The target is a bacterial hypervirulence associated TUDOR domain-containing protein.

Target sequence: MQNRTMSYEIHIGDSVEWDWGNGTASGKVTERFTSKVSRTLDGTEVTRNATDDEPAYLVEQEDGSEVLKSASELRSA

Starting nanobody, numbered sequentially along the chain: EVQLVESGGGVVQPGGSLRLSCAASGFTISDYRLYWYRQAAGIERELIASIGVDGRPYYVDSVKGRFTISRDNSENTMYLQMNSLRAEDTGLYYCAAKPARYIGNPISAIDYWGQGTLVTVSS

Here is the predicted structure of the unmutated complex.
Amino acid sequence: MQNRTMSYEIHIGDSVEWDWGNGTASGKVTERFTSKVSRTLDGTEVTRNATDDEPAYLVEQEDGSEVLKSASELRSA
Amino acid sequence: EVQLVESGGGVVQPGGSLRLSCAASGFTISDYRLYWYRQAAGIERELIASIGVDGRPYYVDSVKGRFTISRDNSENTMYLQMNSLRAEDTGLYYCAAKPARYIGNPISAIDYWGQGTLVTVSS
Repeated sequence: MQNRTMSYEIHIGDSVEWDWGNGTASGKVTERFTSKVSRTLDGTEVTRNATDDEPAYLVEQEDGSEVLKSASELRSA
Repeated sequence: EVQLVESGGGVVQPGGSLRLSCAASGFTISDYRLYWYRQAAGIERELIASIGVDGRPYYVDSVKGRFTISRDNSENTMYLQMNSLRAEDTGLYYCAAKPARYIGNPISAIDYWGQGTLVTVSS
């Protein structure tokens, strides 16, 4: 049986990065979802269709602002 | 002309309270994430609290439970209620504003800064 290093092994409390325009943003994971989730974040509604195989994460940046990202949008930092 | 003007600073004993205000003019705060920073002498300016467009607060650990950030869009003003003040809270307190559309952008800078209001906590 093949042991698989999951590109999506992200845990609550982990530091993560994502691309934003020409740069890279980062933050700390605060919640994990394995089913469809919607949040209103600084006035914008964001939806992700999370599954067990591709969870979604709420990520808090250093200034307290939040983004909602699928596992495939994130890298471990 | 755009301005953020802080007020409410002063001298207070340890354990005391102060309420800071940050009044905006020249723009409306409704589309802005708002921030309180402080700067002690010889130290870089540090974030202490922020508040989203929807009113969701954020606090750094050192002030959590003691400070309360709030906003009143109809008064175009943000507030910081500071309770159980300690000597290490002494510093110059700045308000700041960043458009909500730039949230998540690591290159974005704060659009507007206030000039600061001094808080001194001494026995």

Every structure and outcome here reflects how a computational model sees the interface, and none is a laboratory measurement.

## Candidate 1

Problem: What does p.Ser50Asn/p.Val53Phe, in CDR2, do to the starting nanobody, our initial reference?

Solution: It is predicted to be very damaging. In the reference, Ser50 hydrogen-bonds to the backbone of target Asp63, while Val53 touches target Asp42 and bonds to it through its own backbone. The larger side chains may not fit, but the candidate has no reliable modelled placement, and neither replacement can be blamed alone.

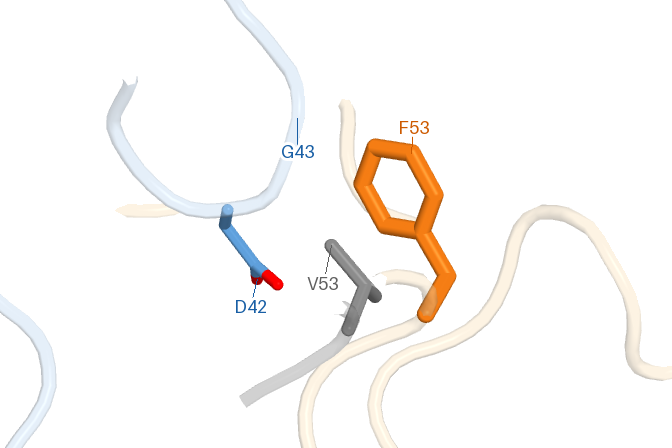
The p.Val53Phe site near target Asp42 and Gly43, with the old side chain gray, the new one orange and target residues blue. Only one of the repeated predictions is pictured each time, with dashes for its possible hydrogen bonds; the discussion ignores those that don't recur across predictions.

## Candidate 2

Problem: How does p.Arg33Ser, in CDR1, fare?

Solution: Predicted affinity decreases sharply, and the binding geometry becomes uncertain. Arg33 forms a salt bridge with target Asp42, hydrogen-bonds to the target backbone at Asp63 and Gly64, and rests against Ser65. Serine probably lacks the reach and charge to substitute.

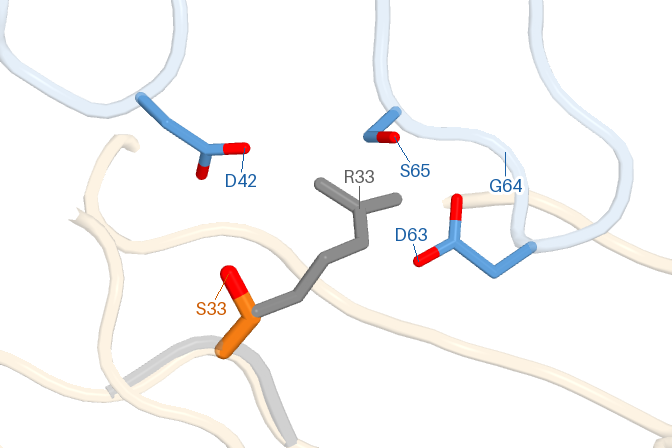
The p.Arg33Ser variant laid onto the reference pose, with target Asp42, Asp63, Gly64 and Ser65.

## Candidate 3

Problem: What follows from p.Ser50Phe in CDR2?

Solution: The predicted effect is strongly negative, with no trustworthy complex. Phenylalanine lacks the hydroxyl that serine offers the backbone of target Asp63, and its ring may crowd that loop.

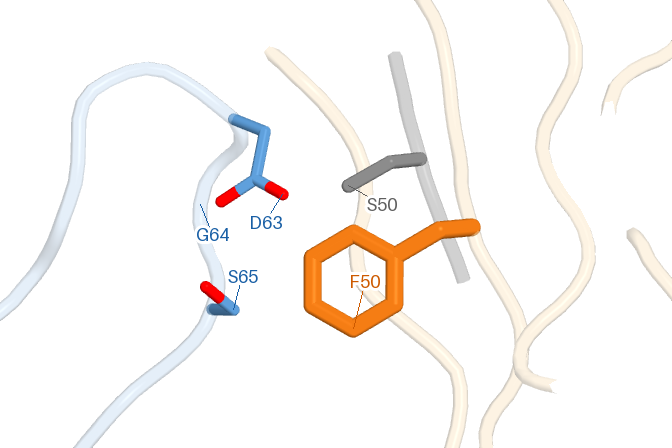
The p.Ser50Phe site beside target Asp63, Gly64 and Ser65.

## Candidate 4

Problem: What happens when p.Tyr58Phe/p.Asn105Val removes polar groups from CDR2 and CDR3?

Solution: The pair is predicted to be tolerated, and the reference stays. Phe58 keeps tyrosine's contacts with target Glu60, Asp63 and Gly64 and adds Glu62. Val105 meets target Trp20 as asparagine does. Neither polar group appears essential.

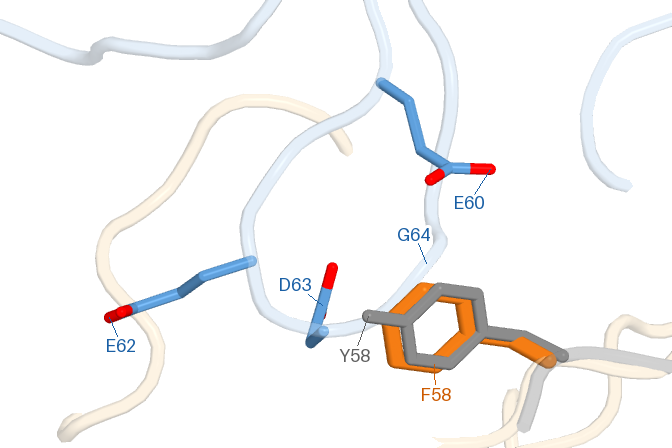
The p.Tyr58Phe site with target Glu60, Glu62, Asp63 and Gly64.

## Candidate 5

Problem: What is the effect of replacing arginines in CDR1 and CDR2 through p.Arg33Gly/p.Arg56Lys?

Solution: The modelled interaction gets much weaker, and no dependable placement emerges. Lysine retains the charge Arg56 uses to pair with target Glu60 and Glu66, whereas glycine cannot bridge to target Asp42. Candidate 2 suggests that losing Arg33 is explanation enough.

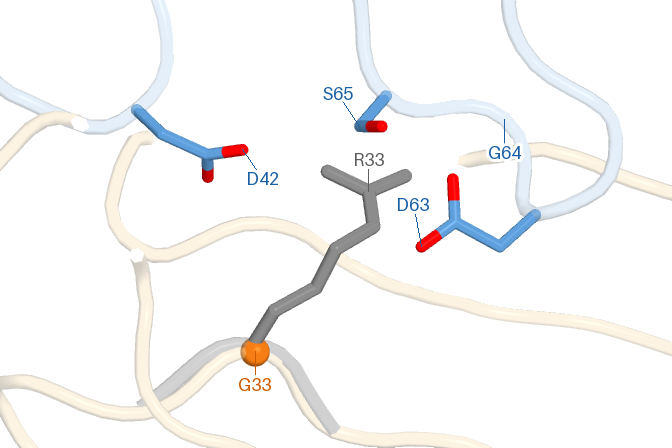
The p.Arg33Gly variant laid onto the reference pose, with target Asp42, Asp63, Gly64 and Ser65.

## Candidate 6

Problem: How does the CDR2 pair p.Gly52Ala/p.Tyr58Leu compare with the reference?

Solution: Predicted affinity decreases. Position 52 still only grazes target Asp42, while Leu58 keeps target Asp63 and Gly64 but loses Glu60. The missing ring may be the cost, one not offset by relief of a like-charge approach between binder Asp54 and target Asp42.

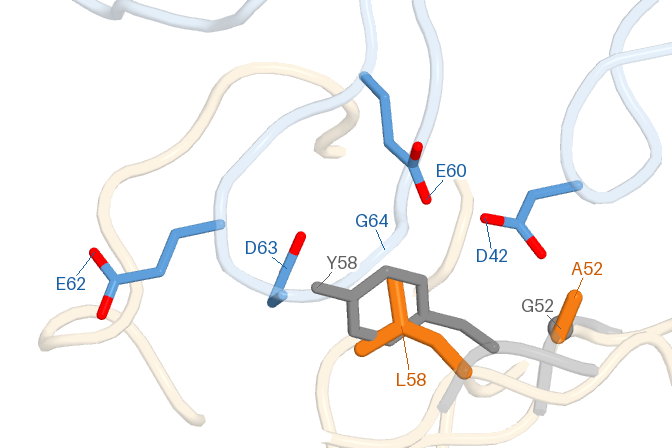
The p.Gly52Ala/p.Tyr58Leu sites with target Asp42, Glu60, Asp63 and Gly64.

## Candidate 7

Problem: What does p.Ala100Ser/p.Pro106Ile do in CDR3?

Solution: Predicted affinity is about unchanged, so the reference stays. Position 100 remains at the fringe of target Asp42. Position 106 trades target Thr24 and Ala25 for Gln61, apparently an even exchange.

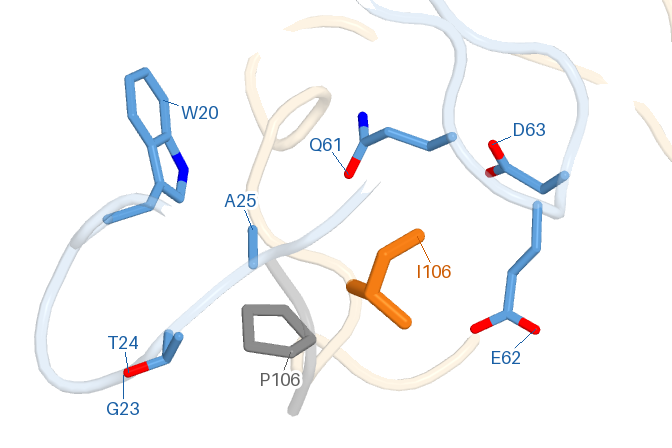
The p.Pro106Ile site with target Trp20, Thr24, Ala25 and Gln61.

## Candidate 8

Problem: What should we expect from p.Tyr35Trp/p.Arg101Ser, in CDR1 and CDR3?

Solution: It is predicted to be highly damaging, leaving the docking unresolved. Tyr35 lies against target Asp63 and hydrogen-bonds to it, while Arg101 hardly reaches target Trp20. Tryptophan, bulkier and lacking the hydroxyl, is the likelier cause, though it is not tested alone.

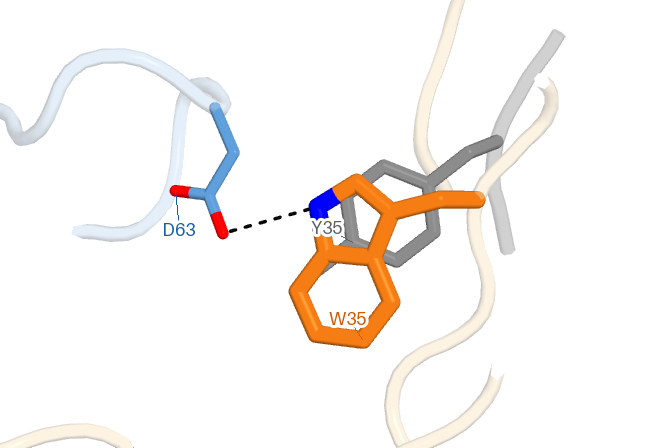
The p.Tyr35Trp site beside target Asp63.

## Candidate 9

Problem: How does adding a ring to CDR3 with p.Gly104Phe affect the design?

Solution: The predicted effect is neutral, and the replacement is not kept. Gly104 skims target Trp20, Ala25 and Gln61. Phe104 contacts target Trp20, Thr44 and Val67, and its backbone bonds to Trp20. The contacts do not explain why this brings no gain.

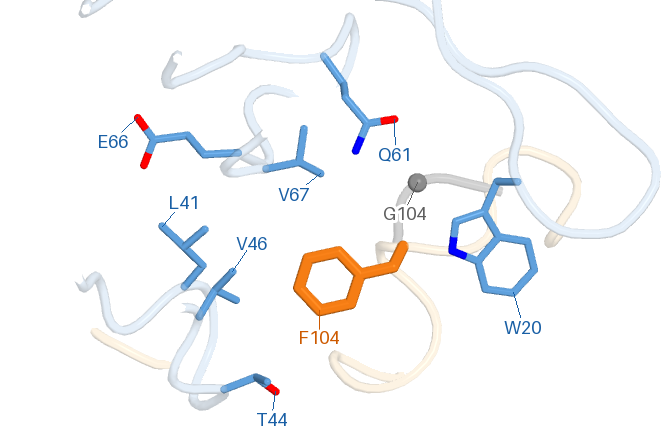
The p.Gly104Phe site among target Trp20, Thr44, Gln61 and Val67.

## Candidate 10

Problem: What comes of p.Tyr35Trp/p.Val53Ile, in CDR1 and CDR2?

Solution: The modelled interaction gets far weaker, with no credible binding arrangement. Isoleucine only modestly enlarges the valine beside target Asp42. Tryptophan again removes the hydroxyl that bonds to target Asp63, adding to the suspicion that Tyr35 matters.

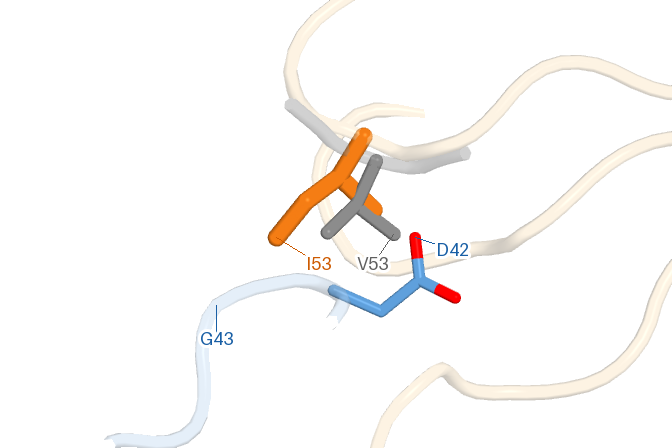
The p.Val53Ile site near target Asp42 and Gly43.

## Candidate 11

Problem: How do the CDR2 and CDR3 replacements p.Tyr58Leu/p.Pro106Ile behave together?

Solution: The predicted effect is negative. The nanobody shifts, position 58 loses target Asp63, and position 106 leaves target Thr24 and Ala25 without finding a stable partner. Since Ile106 is tolerated in candidate 7 and both Leu58 candidates fall behind, position 58 probably prefers an aromatic ring.

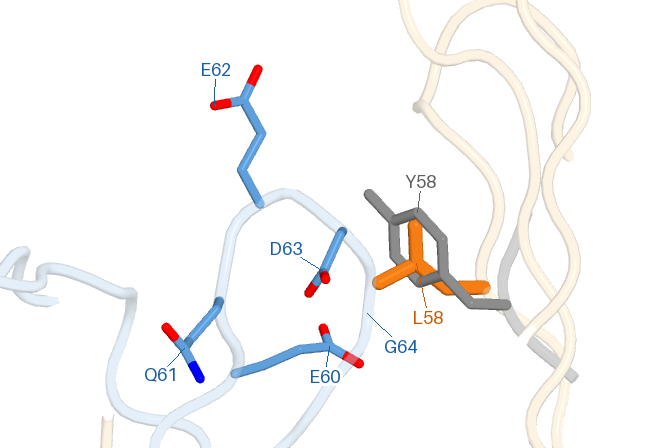
The p.Tyr58Leu site along target Glu60 through Gly64.

## Candidate 12

Problem: What results from p.Gly52Ser/p.Ile107Val, in CDR2 and CDR3?

Solution: Predicted affinity increases, and this becomes the reference. Ser52, like glycine, only brushes target Asp42, and position 107 loses a faint contact with target Gly23.

The benefit may be indirect: binder Asp54 exchanges its like-charge approach to target Asp42 for hydrogen bonds to the backbone of Asp42 and Gly43. Binder Arg33 also settles against Asp42, although it loses its bond to target Asp63, and binder Arg56 loses its bridge to target Glu60. Neither replacement can take sole credit.

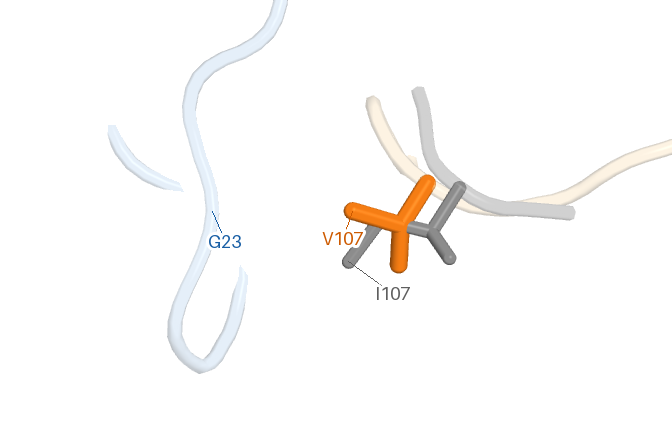
The p.Ile107Val site near target Gly23.

## Candidate 13

Problem: How does the new reference respond to p.Arg33Tyr in CDR1?

Solution: Predicted affinity decreases steeply, and the model cannot place the nanobody reliably. Tyrosine is large and can hydrogen-bond, but cannot reproduce the salt bridge to target Asp42. Size alone seems insufficient here.

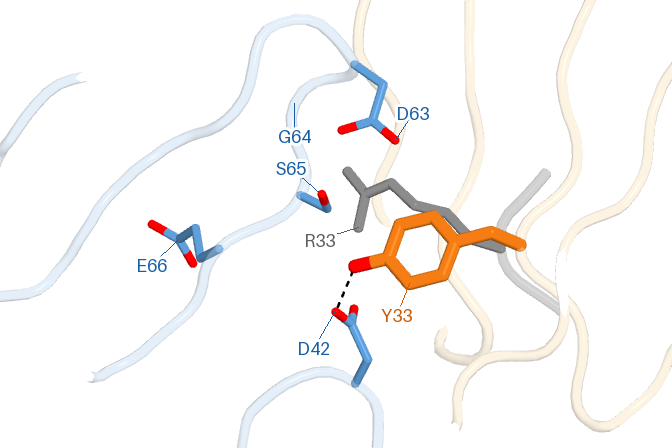
The p.Arg33Tyr site with target Asp42 and Asp63 through Glu66.

## Candidate 14

Problem: What does shortening a CDR3 side chain through p.Asn105Ser do?

Solution: It is predicted to be advantageous and joins the reference. Ser105 keeps the contact with target Trp20, and its backbone now bonds to target Gln61. Nearby, binder Tyr102 reaches Trp20, binder Val107 reaches Gln61, and the backbone of binder Gly104 bonds to target Trp18.

Serine may let the loop settle differently. That apparently outweighs the lost contacts of binder Tyr58 and Ile103 with target Glu60 and Ser65, respectively, and the lost bond from binder Asp54 to target Asp42.

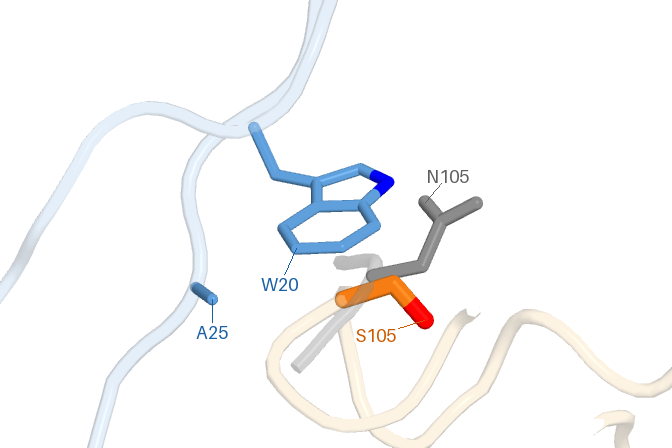
The p.Asn105Ser site beside target Trp20 and Ala25.

## Candidate 15

Problem: Which way does p.Arg56Tyr/p.Ile103Leu, in CDR2 and CDR3, move the prediction?

Solution: The modelled interaction gets stronger, and both replacements enter the reference. Where Ile103 touches target Asp42, Leu103 also reaches target Leu41 and Val67 and bonds through its backbone to target Trp20. Tyr56 gives up arginine's salt bridge to target Glu66 and makes no lasting contact, while binder Arg33 loses its bond to target Gly64. The new hydrophobic packing plausibly outweighs these losses, though the replacements are not tested separately.

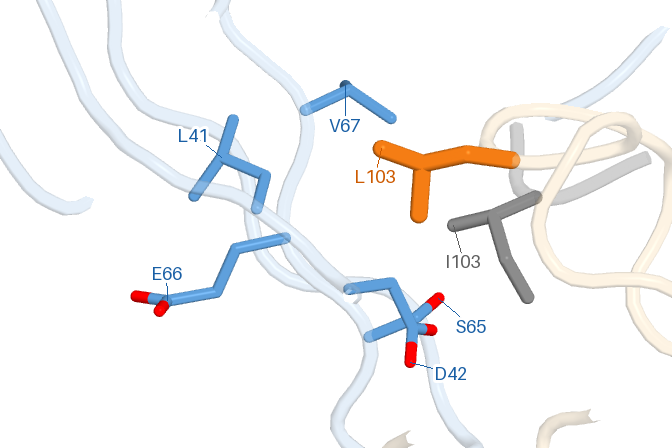
The p.Ile103Leu site among target Leu41, Asp42 and Val67.

## Candidate 16

Problem: What happens when p.Tyr35Lys/p.Ser52Lys adds positive charge to CDR1 and CDR2?

Solution: It is predicted to be damaging. Lys35 replaces tyrosine's hydrogen bond to target Asp63 with a salt bridge, and Lys52 leans on target Asp42 and pairs with Glu66. Binder Arg33 gains a bond to target Ser65 but loses packing against Asp42, and binder Asp54 loses its bond to target Gly43. The new bridges may not repay those losses and the cost of stripping water from the lysines.

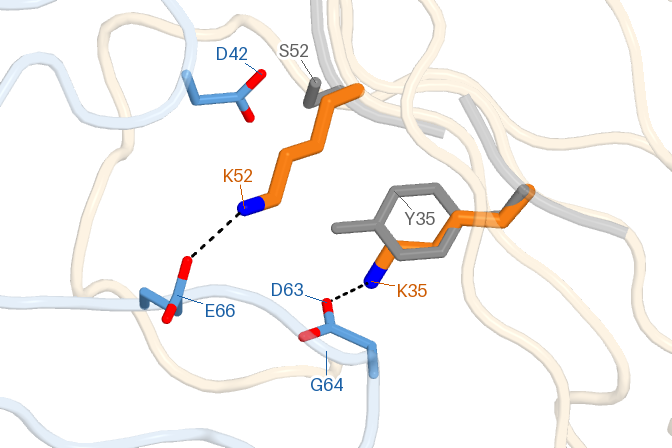
The p.Tyr35Lys/p.Ser52Lys sites with target Asp42, Asp63, Gly64 and Glu66.

## Candidate 17

Problem: How does the CDR1 pair p.Arg33Leu/p.Tyr35Asn fare?

Solution: The predicted effect is strongly negative. Uncharged Leu33 scarcely reaches target Asp42 and Asp63, and Asn35 loses tyrosine's hold on Asp63, probably because it is too short. Extra contact between binder Ser50 and that aspartate does not compensate.

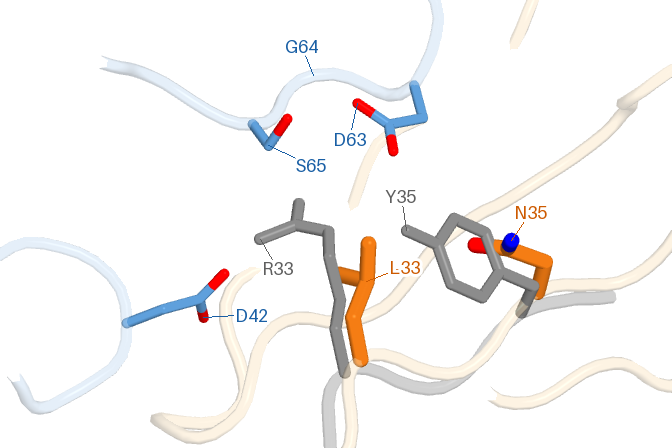
The p.Arg33Leu/p.Tyr35Asn sites with target Asp42, Asp63, Gly64 and Ser65.

## Candidate 18

Problem: What is the outcome of p.Arg33Leu/p.Ser52Thr, in CDR1 and CDR2?

Solution: Predicted affinity decreases greatly. Thr52 contacts target Asp42 more fully than serine does, but arginine's salt bridge and hydrogen bond vanish. Binder Asp54 again approaches the like charge of Asp42, and binder Leu103 loses target Val67. Losing Arg33 is the likeliest cause.

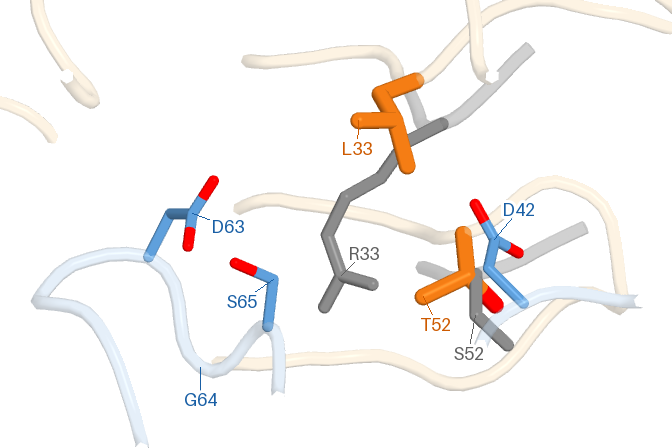
The p.Arg33Leu/p.Ser52Thr sites with target Asp42, Asp63, Gly64 and Ser65.

## What the predictions favor

The best design is candidate 15, carrying p.Gly52Ser/p.Arg56Tyr/p.Ile103Leu/p.Asn105Ser/p.Ile107Val. Its interface is confidently modelled, and its predicted interaction is far stronger than the starting nanobody's.

Final sequence: EVQLVESGGGVVQPGGSLRLSCAASGFTISDYRLYWYRQAAGIERELIASISVDGYPYYVDSVKGRFTISRDNSENTMYLQMNSLRAEDTGLYYCAAKPARYLGSPVSAIDYWGQGTLVTVSS

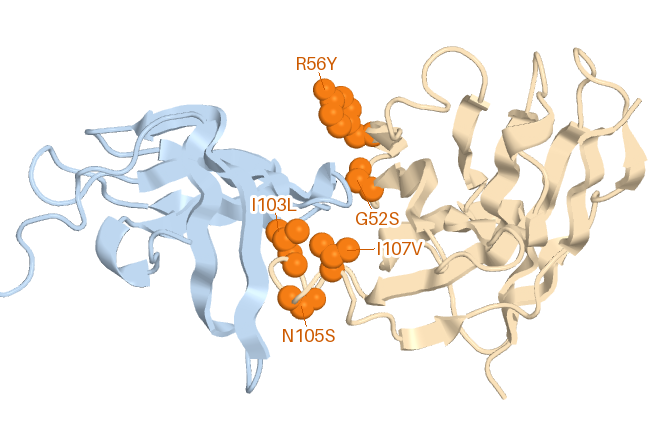
The whole final complex, with the target pale blue, the binder pale orange and side chains that differ from the start as orange spheres.

The predictions favor a binder that holds the target's acidic loops at Asp42 and Asp63. Binder Arg33 spans both, and every candidate lacking it falls far behind. Around target Asp63, the favored binder residues are Tyr35 and Ser50 for hydrogen bonding and an aromatic ring at 58, with framework Leu47 alongside. Near target Asp42 and Gly43, the best design has a small Ser52 while Val53 and Asp54 supply hydrogen bonds.

In CDR3, the predictions favor serine at 105 and backbone hydrogen bonds to the target's strand residues Trp18, Trp20 and Gln61. They probably also favor leucine at 103 against target Leu41 and Val67. A salt bridge from binder position 56 appears dispensable.

They argue against replacing binder Arg33 or enlarging Ser50 and, from paired replacements only, against changing Tyr35 or removing the ring at 58. Extra contacts or positive charges do not by themselves raise predicted affinity, even on this acidic surface.